Fitting a minibinder to a plasmid stabilization protein

The surface in question was a mostly helical face of the plasmid stabilization system protein from Saprospira grandis. It offered a patch of aromatic side chains, mixed with polar and charged ones, and a stretch of strand alongside. An 84-residue minibinder covered it with its first and third helices and a loop.

Target sequence: MIDVIWSSTARNQYFEQLNYLYDHFGESTALKFQEKVFKIEDQLATGLVKYPASKQLGLEKCVLDKYNALIFQRDKEQIRIVLLINNRSDWDY

Starting binder: MEEREKPLFNIAFIINILIDAMGQKGLVKLEDEPDEEISPEEVKEAKEAWKSPRFKGLRKLMESSLKRLSSSKGFFDKFMKFVE

Structure prediction before any mutation:
């Protein structure tokens, strides 16, 4: 299958979001977010699922929920997750 | 100003410091490493904070993320050894 790789920026954003959800909404909400991310990572690894293009050139966007999206770059050998963004303020991706 | 006086000590900051420190020591390969060096004192403080009982539940979720999000075999085992 295809390797799914996280940039340090996206990893930082993921853990901060997980921490935020846990502290403000509890373990169940944080777990649901984690499971959603794992599901998308598995789908990306198949190489068979395509998401809408991001506004930025050469990137794709997967909406996780009302507030969160993954931004990633795809090639033949790997998918690189570049950002996990919160779309409450400005979501130009 | 409102936030410059006290750093918020949250576990997300802690785990990211620990992962970056592992990369700096060559224990794991990171995709993009930060330019700034993490001091030995910062590493020591982060390790102690990681063990705090107040993070027990969230720490468990973050450990399960480390098992899934890392493509490097043995990353989780190396992390657990690094923080013991």
């Amino acid at each position: 299958m295809i390797d799914v790789i996280w940039s340090s920026t996206a990893r930082n954003q993921y853990f901060e979001q997980l921490n935020y959800l846990y502290d403000h909404f509890g373990e169940s909400t944080a777990l649901k977010f984690q499971e959603k991310v794992f599901k998308i990572e598995d789908q990306l690894a198949t190489g068979l699922v395509k998401y809408p293009a991001s506004k930025q050139l050469g990137l794709e966007k997967c909406v996780l929920d009302k507030y969160n999206a993954l931004i990633f770059q795809r090639d033949k050998e790997q998918i690189r997750i570049v950002l996990l963004i919160n779309n409450r303020s400005d979501w130009d991706y | 100003m409102e936030e410059r006086e006290k750093p918020l000590f949250n576990i997300a900051f802690i785990i990211n410091i620990l992962i970056d420190a592992m990369g700096q020591k060559g224990l794991v390969k990171l995709e993009d490493e930060p330019d700034e060096e993490i001091s030995p004192e910062e590493v020591k403080e982060a390790k102690e904070a990681w063990k705090s009982p107040r993070f027990k539940g969230l720490r468990k979720l973050m450990e399960s993320s480390l098992k899934r999000l890392s493509s490097s075999k043995g990353f989780f085992d190396k992390f657990m050894k690094f923080v013991e």

All structures and outcomes here were predicted by computer, and none was measured at the bench. Each variant made swaps in the best binder so far, the incumbent, and was compared with it. Residues belong to the binder unless marked as the target's.

1. Where Asn10Thr/Glu31Arg was made, predicted affinity was preserved. Arg31 still rested on target Ile5 but gave up the glutamate's salt bridge to target Arg80, suggesting that the bridge was dispensable. Position 10 only grazed target Asn19 either way.

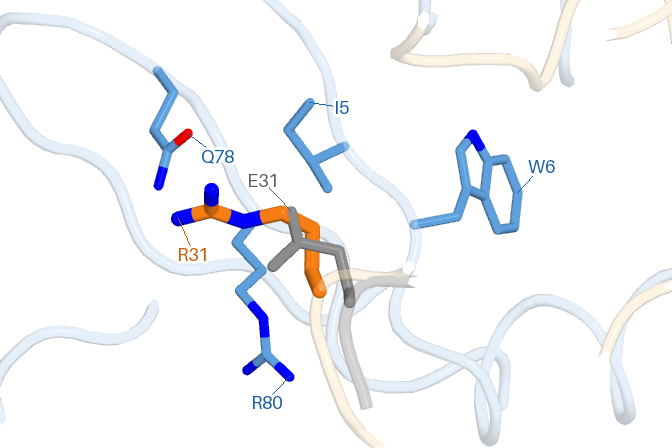
Glu31Arg near target Ile5 and Arg80, with the old side chain gray, the new one orange and target residues blue. In every panel, a dashed line is a polar contact in that particular model; the description keeps to bonds found in a majority of the models.

2. Ile19Arg/Arg68Lys sharply weakened predicted affinity. Ile19 had leaned on target Arg11, while Arg68 had engaged target Phe38 and Asp42. The variant could not be placed reliably, leaving no new contacts to read. Repulsion between Arg19 and target Arg11 was a plausible cause, though neither swap was tested alone.

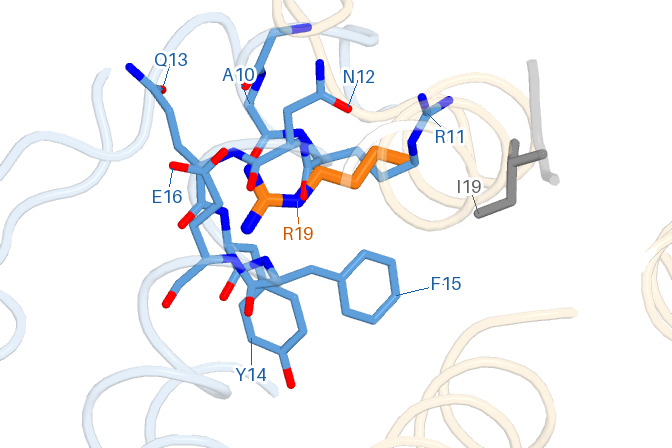
Ile19Arg laid onto the earlier pose, near target Arg11, Asn12 and Phe15.

3. Leu30His/Leu58Ser registered as a possible draw in computed affinity. The small serine kept the leucine's contact with target Tyr22 but lost target Asn19, and His30 stayed peripheral. Leu61 picked up target Leu18 and Leu31, perhaps compensating.

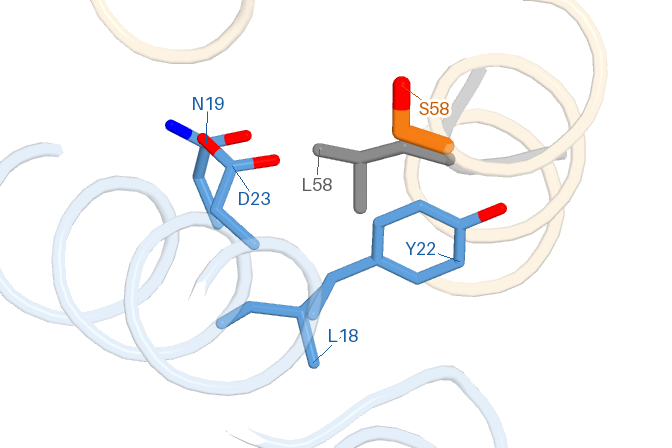
Leu58Ser beside target Leu18, Asn19 and Tyr22.

4. Checked in silico, Ile11Pro/Leu69Met looked like an upgrade and became the incumbent. Leu69 had touched target Trp6 and Tyr14; methionine kept both and added target Arg11, Phe15 and Phe38. Its longer, flexible chain probably suited this aromatic cluster. Pro11, like the isoleucine, only brushed target Asn19, but neighboring Ala12 gained a backbone hydrogen bond to that residue, so either swap may have helped.

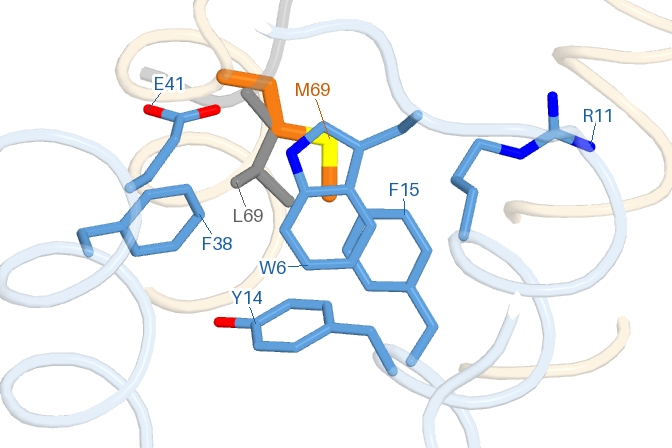
Leu69Met among target Trp6, Arg11, Tyr14, Phe15 and Phe38.

5. All told, the Leu30Ile/Leu61Met variant was predicted to bind about as well as the incumbent. Met61 reached target Tyr22 and Leu31 while keeping the backbone hydrogen bond to target Gln34. Ile30 remained marginal, and nearby loop contacts with target Ile5 and Ser8 were lost, possibly offsetting the extra packing.

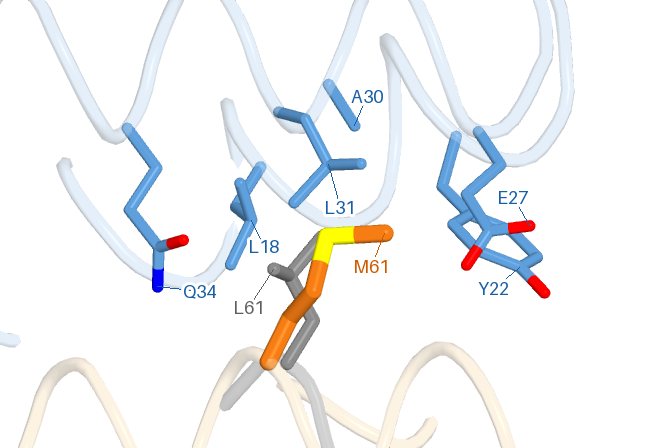
Leu61Met near target Leu18, Tyr22, Ala30, Leu31 and Gln34.

6. With Pro11Arg/Ala12Leu, modelled affinity slipped. Ala12 had nestled against target Phe15, Glu16 and Asn19, hydrogen bonding to the last through its backbone. Leucine merely skimmed target Glu16, and Arg11 found no lasting partner. A bigger side chain making less contact suggested that there was too little room at position 12.

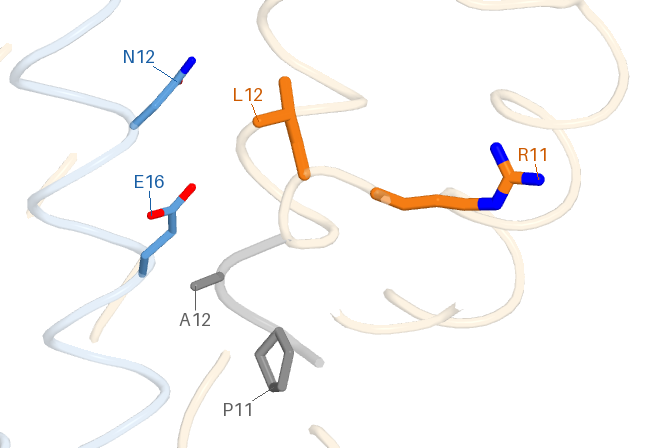
Ala12Leu and Pro11Arg near target Asn12 and Glu16, with the old binder laid onto the new pose.

7. Met1Arg/Ser70Lys left predicted affinity as it was. Lys70 kept the serine's backbone hydrogen bond to target Glu41 and added packing and a salt bridge with target Asp42. Arg68 lost its own bridge to that aspartate, so one charge pair apparently just replaced another. Position 1 stayed out of the interface.

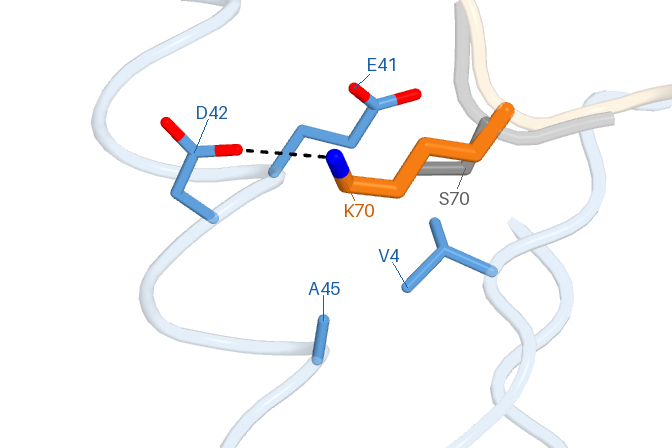
Ser70Lys beside target Glu41, Asp42 and Ala45.

8. Leu30Ser/Met62Ile came back as a predicted affinity loss. Met62 had spanned target Phe15 and Asn19, whereas the shorter, branched isoleucine reached only the phenylalanine. Ala12 also lost hold of target Asn19, and Ser30 dropped the leucine's faint contacts. Loosening around that asparagine may explain the result, though the swaps were not separated.

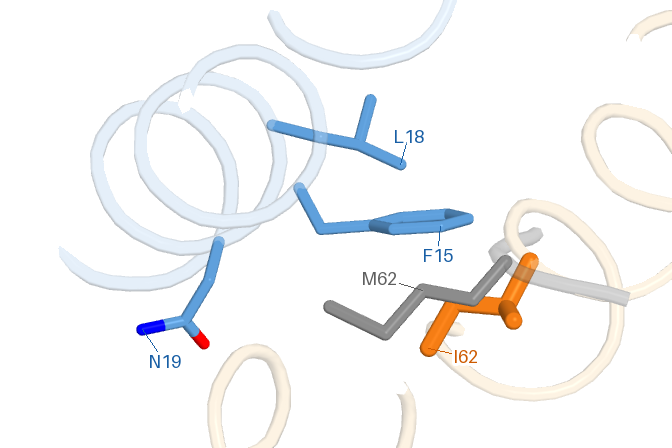
Met62Ile near target Phe15, Leu18 and Asn19.

9. On computation, Asn16Arg/Ser64Lys looked like a stronger binder, and it took over as incumbent. Arg16 lay against target Asn12, as the asparagine had. Position 64 traded a hydrogen bond to target Gln34 for contact with target Phe38, whose ring could suit lysine's long hydrocarbon stem. Arg68 also gained a hydrogen bond to that phenylalanine's backbone and a salt bridge to target Glu41. The credit belonged to the pair.

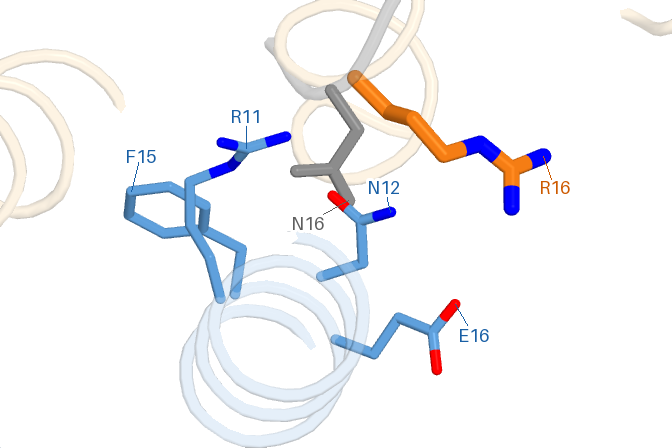
Asn16Arg beside target Arg11, Asn12, Phe15 and Glu16.

10. Overall, the Ile19Gln/Glu31Met variant was expected to bind far more weakly. Gln19 replaced nonpolar packing against target Arg11 with a hydrogen bond. Met31 lost the salt bridge to target Arg80 but spread along target Ile5, Trp6 and Ser7, pairing backbones with the tryptophan. Meanwhile Ala12 let go of target Asn19, and Arg16 of target Asn12. The new contacts apparently could not make up for a poorly seated first helix.

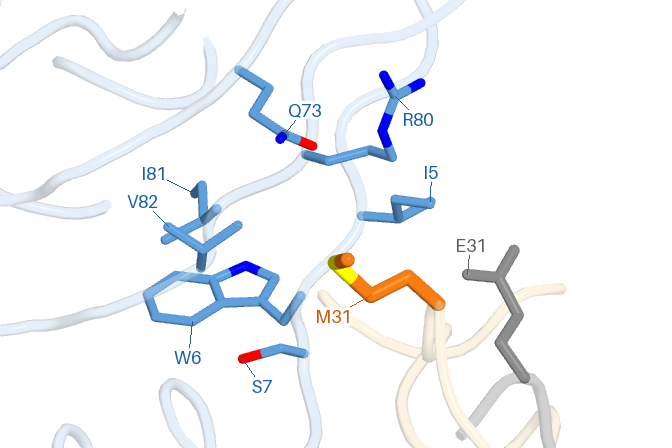
Glu31Met near target Ile5, Trp6, Ser7 and Arg80, with the old binder laid onto the new pose.

11. With Phe9Asn/Val28Ile, computed affinity held steady. Neither loop position had a persistent contact with the target before or after, which probably explains why even losing an aromatic ring went unnoticed.

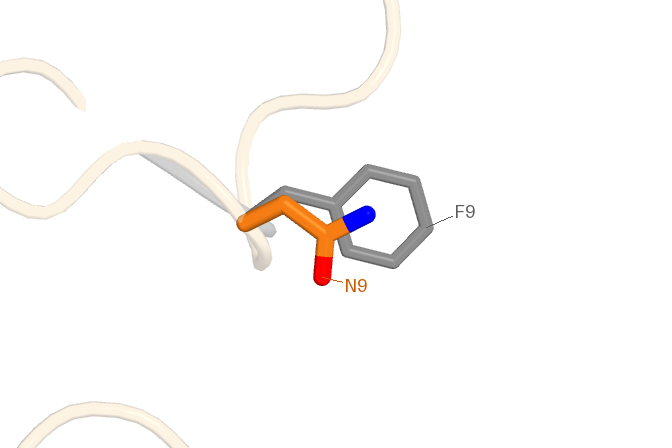
Phe9Asn, with no target residue close enough to draw.

12. Glu31Gln/Arg68Lys left modelled affinity essentially unchanged. Gln31 exchanged the bridge to target Arg80 for contact with target Ile5. Lys68 still touched target Phe38 and paired with target Asp42, though it lacked the arginine's hydrogen bond and its bridge to target Glu41. This tolerance pointed to Ile19Arg as the likelier problem in variant 2, albeit on a different incumbent.

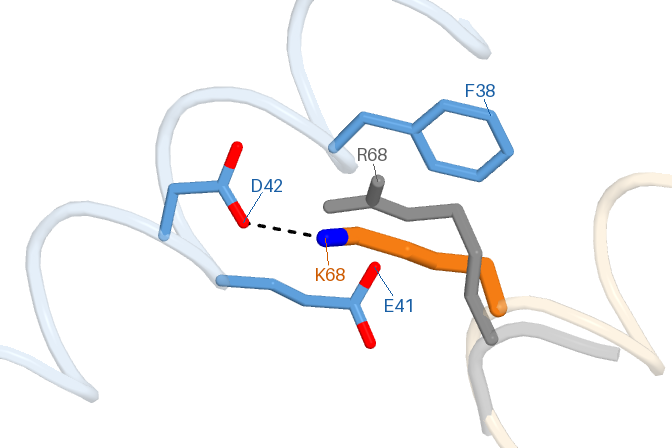
Arg68Lys beside target Phe38, Glu41 and Asp42.

13. Leu61Ala/Leu66Glu registered as a large loss in predicted affinity. Leu61 had sat against target Ala30, and Leu66 against target Phe15. No trustworthy bound arrangement emerged, so the cause could only be inferred: one swap removed nonpolar bulk, and the other put a charge where a leucine had covered an aromatic ring.

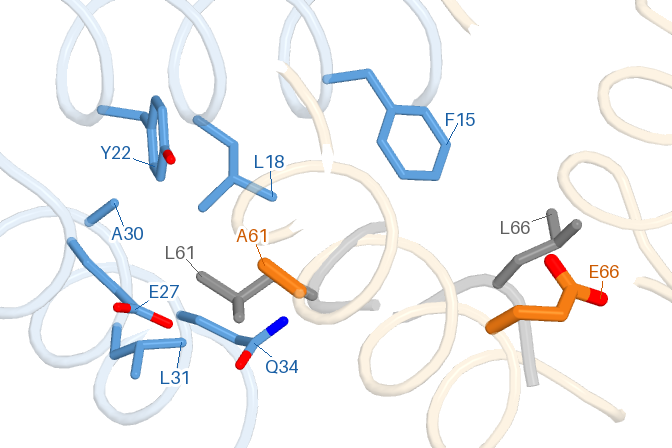
Leu61Ala and Leu66Glu with target Phe15, Leu18, Ala30 and Gln34.

14. Checked in silico, Ala12Lys/Leu30Phe looked like a downgrade. Lys12 touched target Glu16 without forming a salt bridge and lost the alanine's contacts with target Phe15 and Asn19. Met62 lost that asparagine too, while Phe30 stayed on the fringe. As with leucine, size at position 12 seemed the likely trouble.

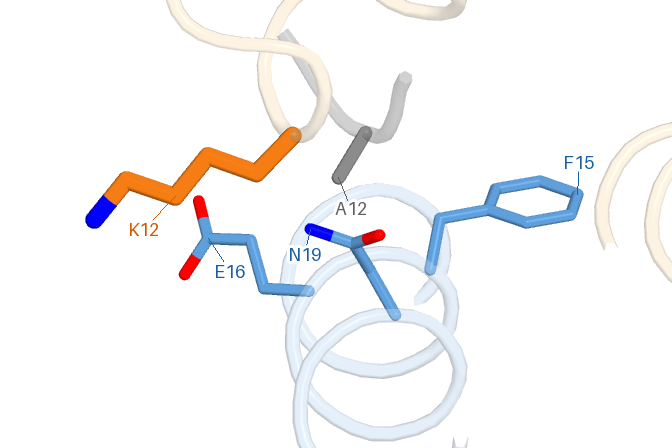
Ala12Lys near target Phe15, Glu16 and Asn19.

15. On balance, the Arg16Glu/Asp32Leu variant was predicted to bind no differently. Glu16 stayed against target Asn12 and added a salt bridge to target Arg11. Leu32 could not make the aspartate's hydrogen bond to the backbone of target Ser8, but Glu31 supplied one. Likewise, Asn10 bonded to target Asn19 as Ala12 released it, so the exchanges may have evened out.

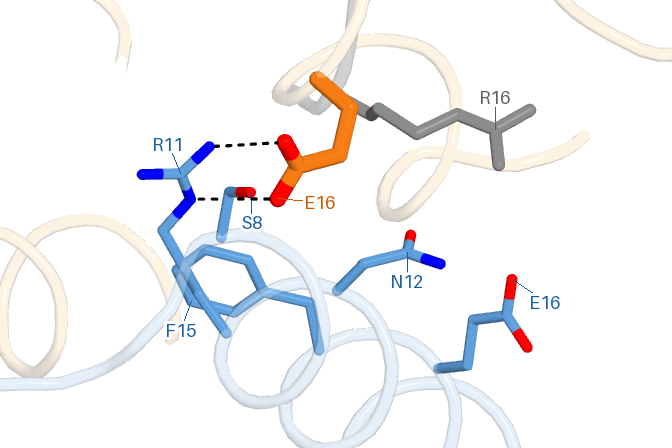
Arg16Glu beside target Ser8, Arg11 and Asn12.

16. Where Ala12Val/Met62Ile was made, predicted affinity fell. Valine preserved the alanine's packing but lost the backbone hydrogen bond to target Asn19, and Ile62 again fell short of that residue. Both side chains branch close to the backbone, which can be awkward in a helix, and either could have been responsible.

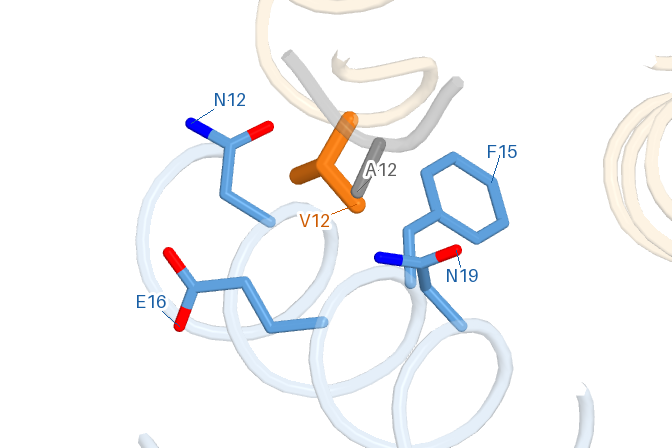
Ala12Val near target Phe15, Glu16 and Asn19.

17. Pro11Met/Leu58Tyr weakened computed affinity. Both new residues hydrogen bonded to target Asn19, Met11 through its backbone, but Ala12 lost its own bond there. Tyr58 also gave up the leucine's contact with target Leu18, and Leu61 left target Ala30. The added polar contacts seemingly did not repay the disturbed fit.

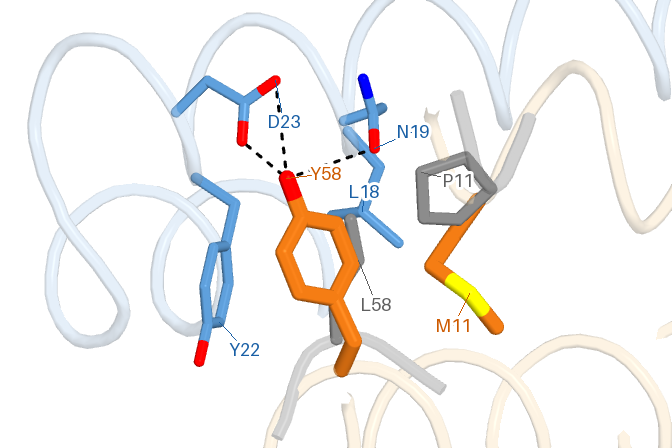
Leu58Tyr and Pro11Met near target Leu18, Asn19 and Tyr22.

18. Arg16His/Asp32Gln came back as a possible tie in predicted affinity. His16 kept the contact with target Asn12 and added a hydrogen bond to it. Gln32 disengaged, and Glu31 again took over the bond to the backbone of target Ser8, suggesting an adaptable loop.

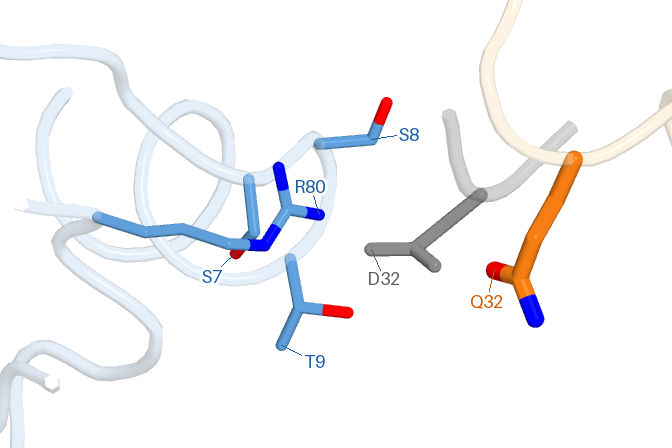
Asp32Gln near target Ser7, Ser8, Thr9 and Arg80.

19. On computation, Arg16Tyr/Leu61Arg looked like a severe downgrade. Tyr16 still lay against target Asn12. Arg61 kept the backbone hydrogen bond to target Gln34 but lost the leucine's contact with target Ala30, and Ala12 lost its bond to target Asn19. Since position 16 had accepted varied residues, a charge at the nonpolar site of Leu61 was the stronger suspect, although tyrosine was not cleared.

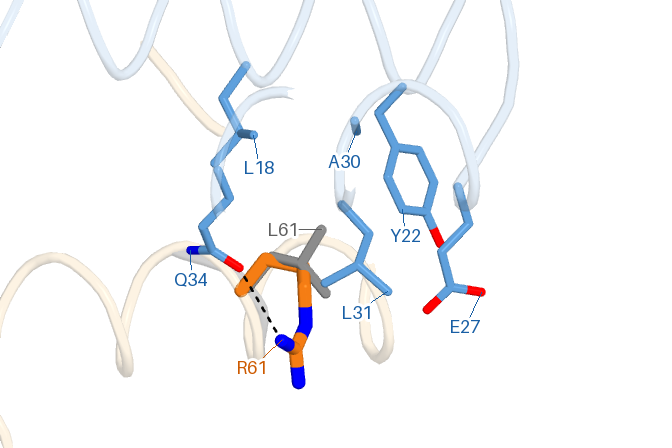
Leu61Arg among target Leu18, Tyr22, Ala30, Leu31 and Gln34.

The best design overall was variant 9, carrying Ile11Pro/Asn16Arg/Ser64Lys/Leu69Met. It was predicted to bind better than the starting binder, and its interface was modelled with confidence.

Final binder: MEEREKPLFNPAFIIRILIDAMGQKGLVKLEDEPDEEISPEEVKEAKEAWKSPRFKGLRKLMEKSLKRMSSSKGFFDKFMKFVE

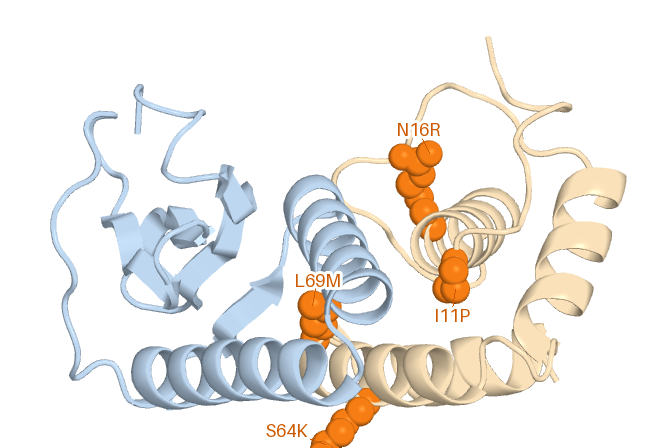
The final complex, with the target pale blue, the binder pale orange and side chains that differ from the start as orange spheres.

The predictions favored nonpolar cover for the target's aromatic patch. Ala12, Ile15, Met62 and Leu66 gathered around target Phe15, Met69 reached target Trp6 and Tyr14, and Ser65 hydrogen bonded to target Tyr14 and Gln34. Leu58 and Leu61 extended the cover to target Tyr22 and Ala30, and Ile19 lay against target Arg11. Long, positive side chains at 64 and 68 suited target Phe38 and the acids beside it, with either arginine or lysine serving at 68. Positions 16, 31 and 32 each accepted several chemistries, and new salt bridges from 16 or 70 brought no clear predicted gain.

Because the swaps came in pairs, the advice for any one position remains an inference. The predictions favored a tiny residue at 12, a nonpolar one at 19, leucine or methionine at 61, flexible methionines at 62 and 69, and leucine at 66. They argued against enlarging 12, putting isoleucine at 62, possibly tyrosine at 58, and above all bringing polar or charged side chains into 19, 61 or 66.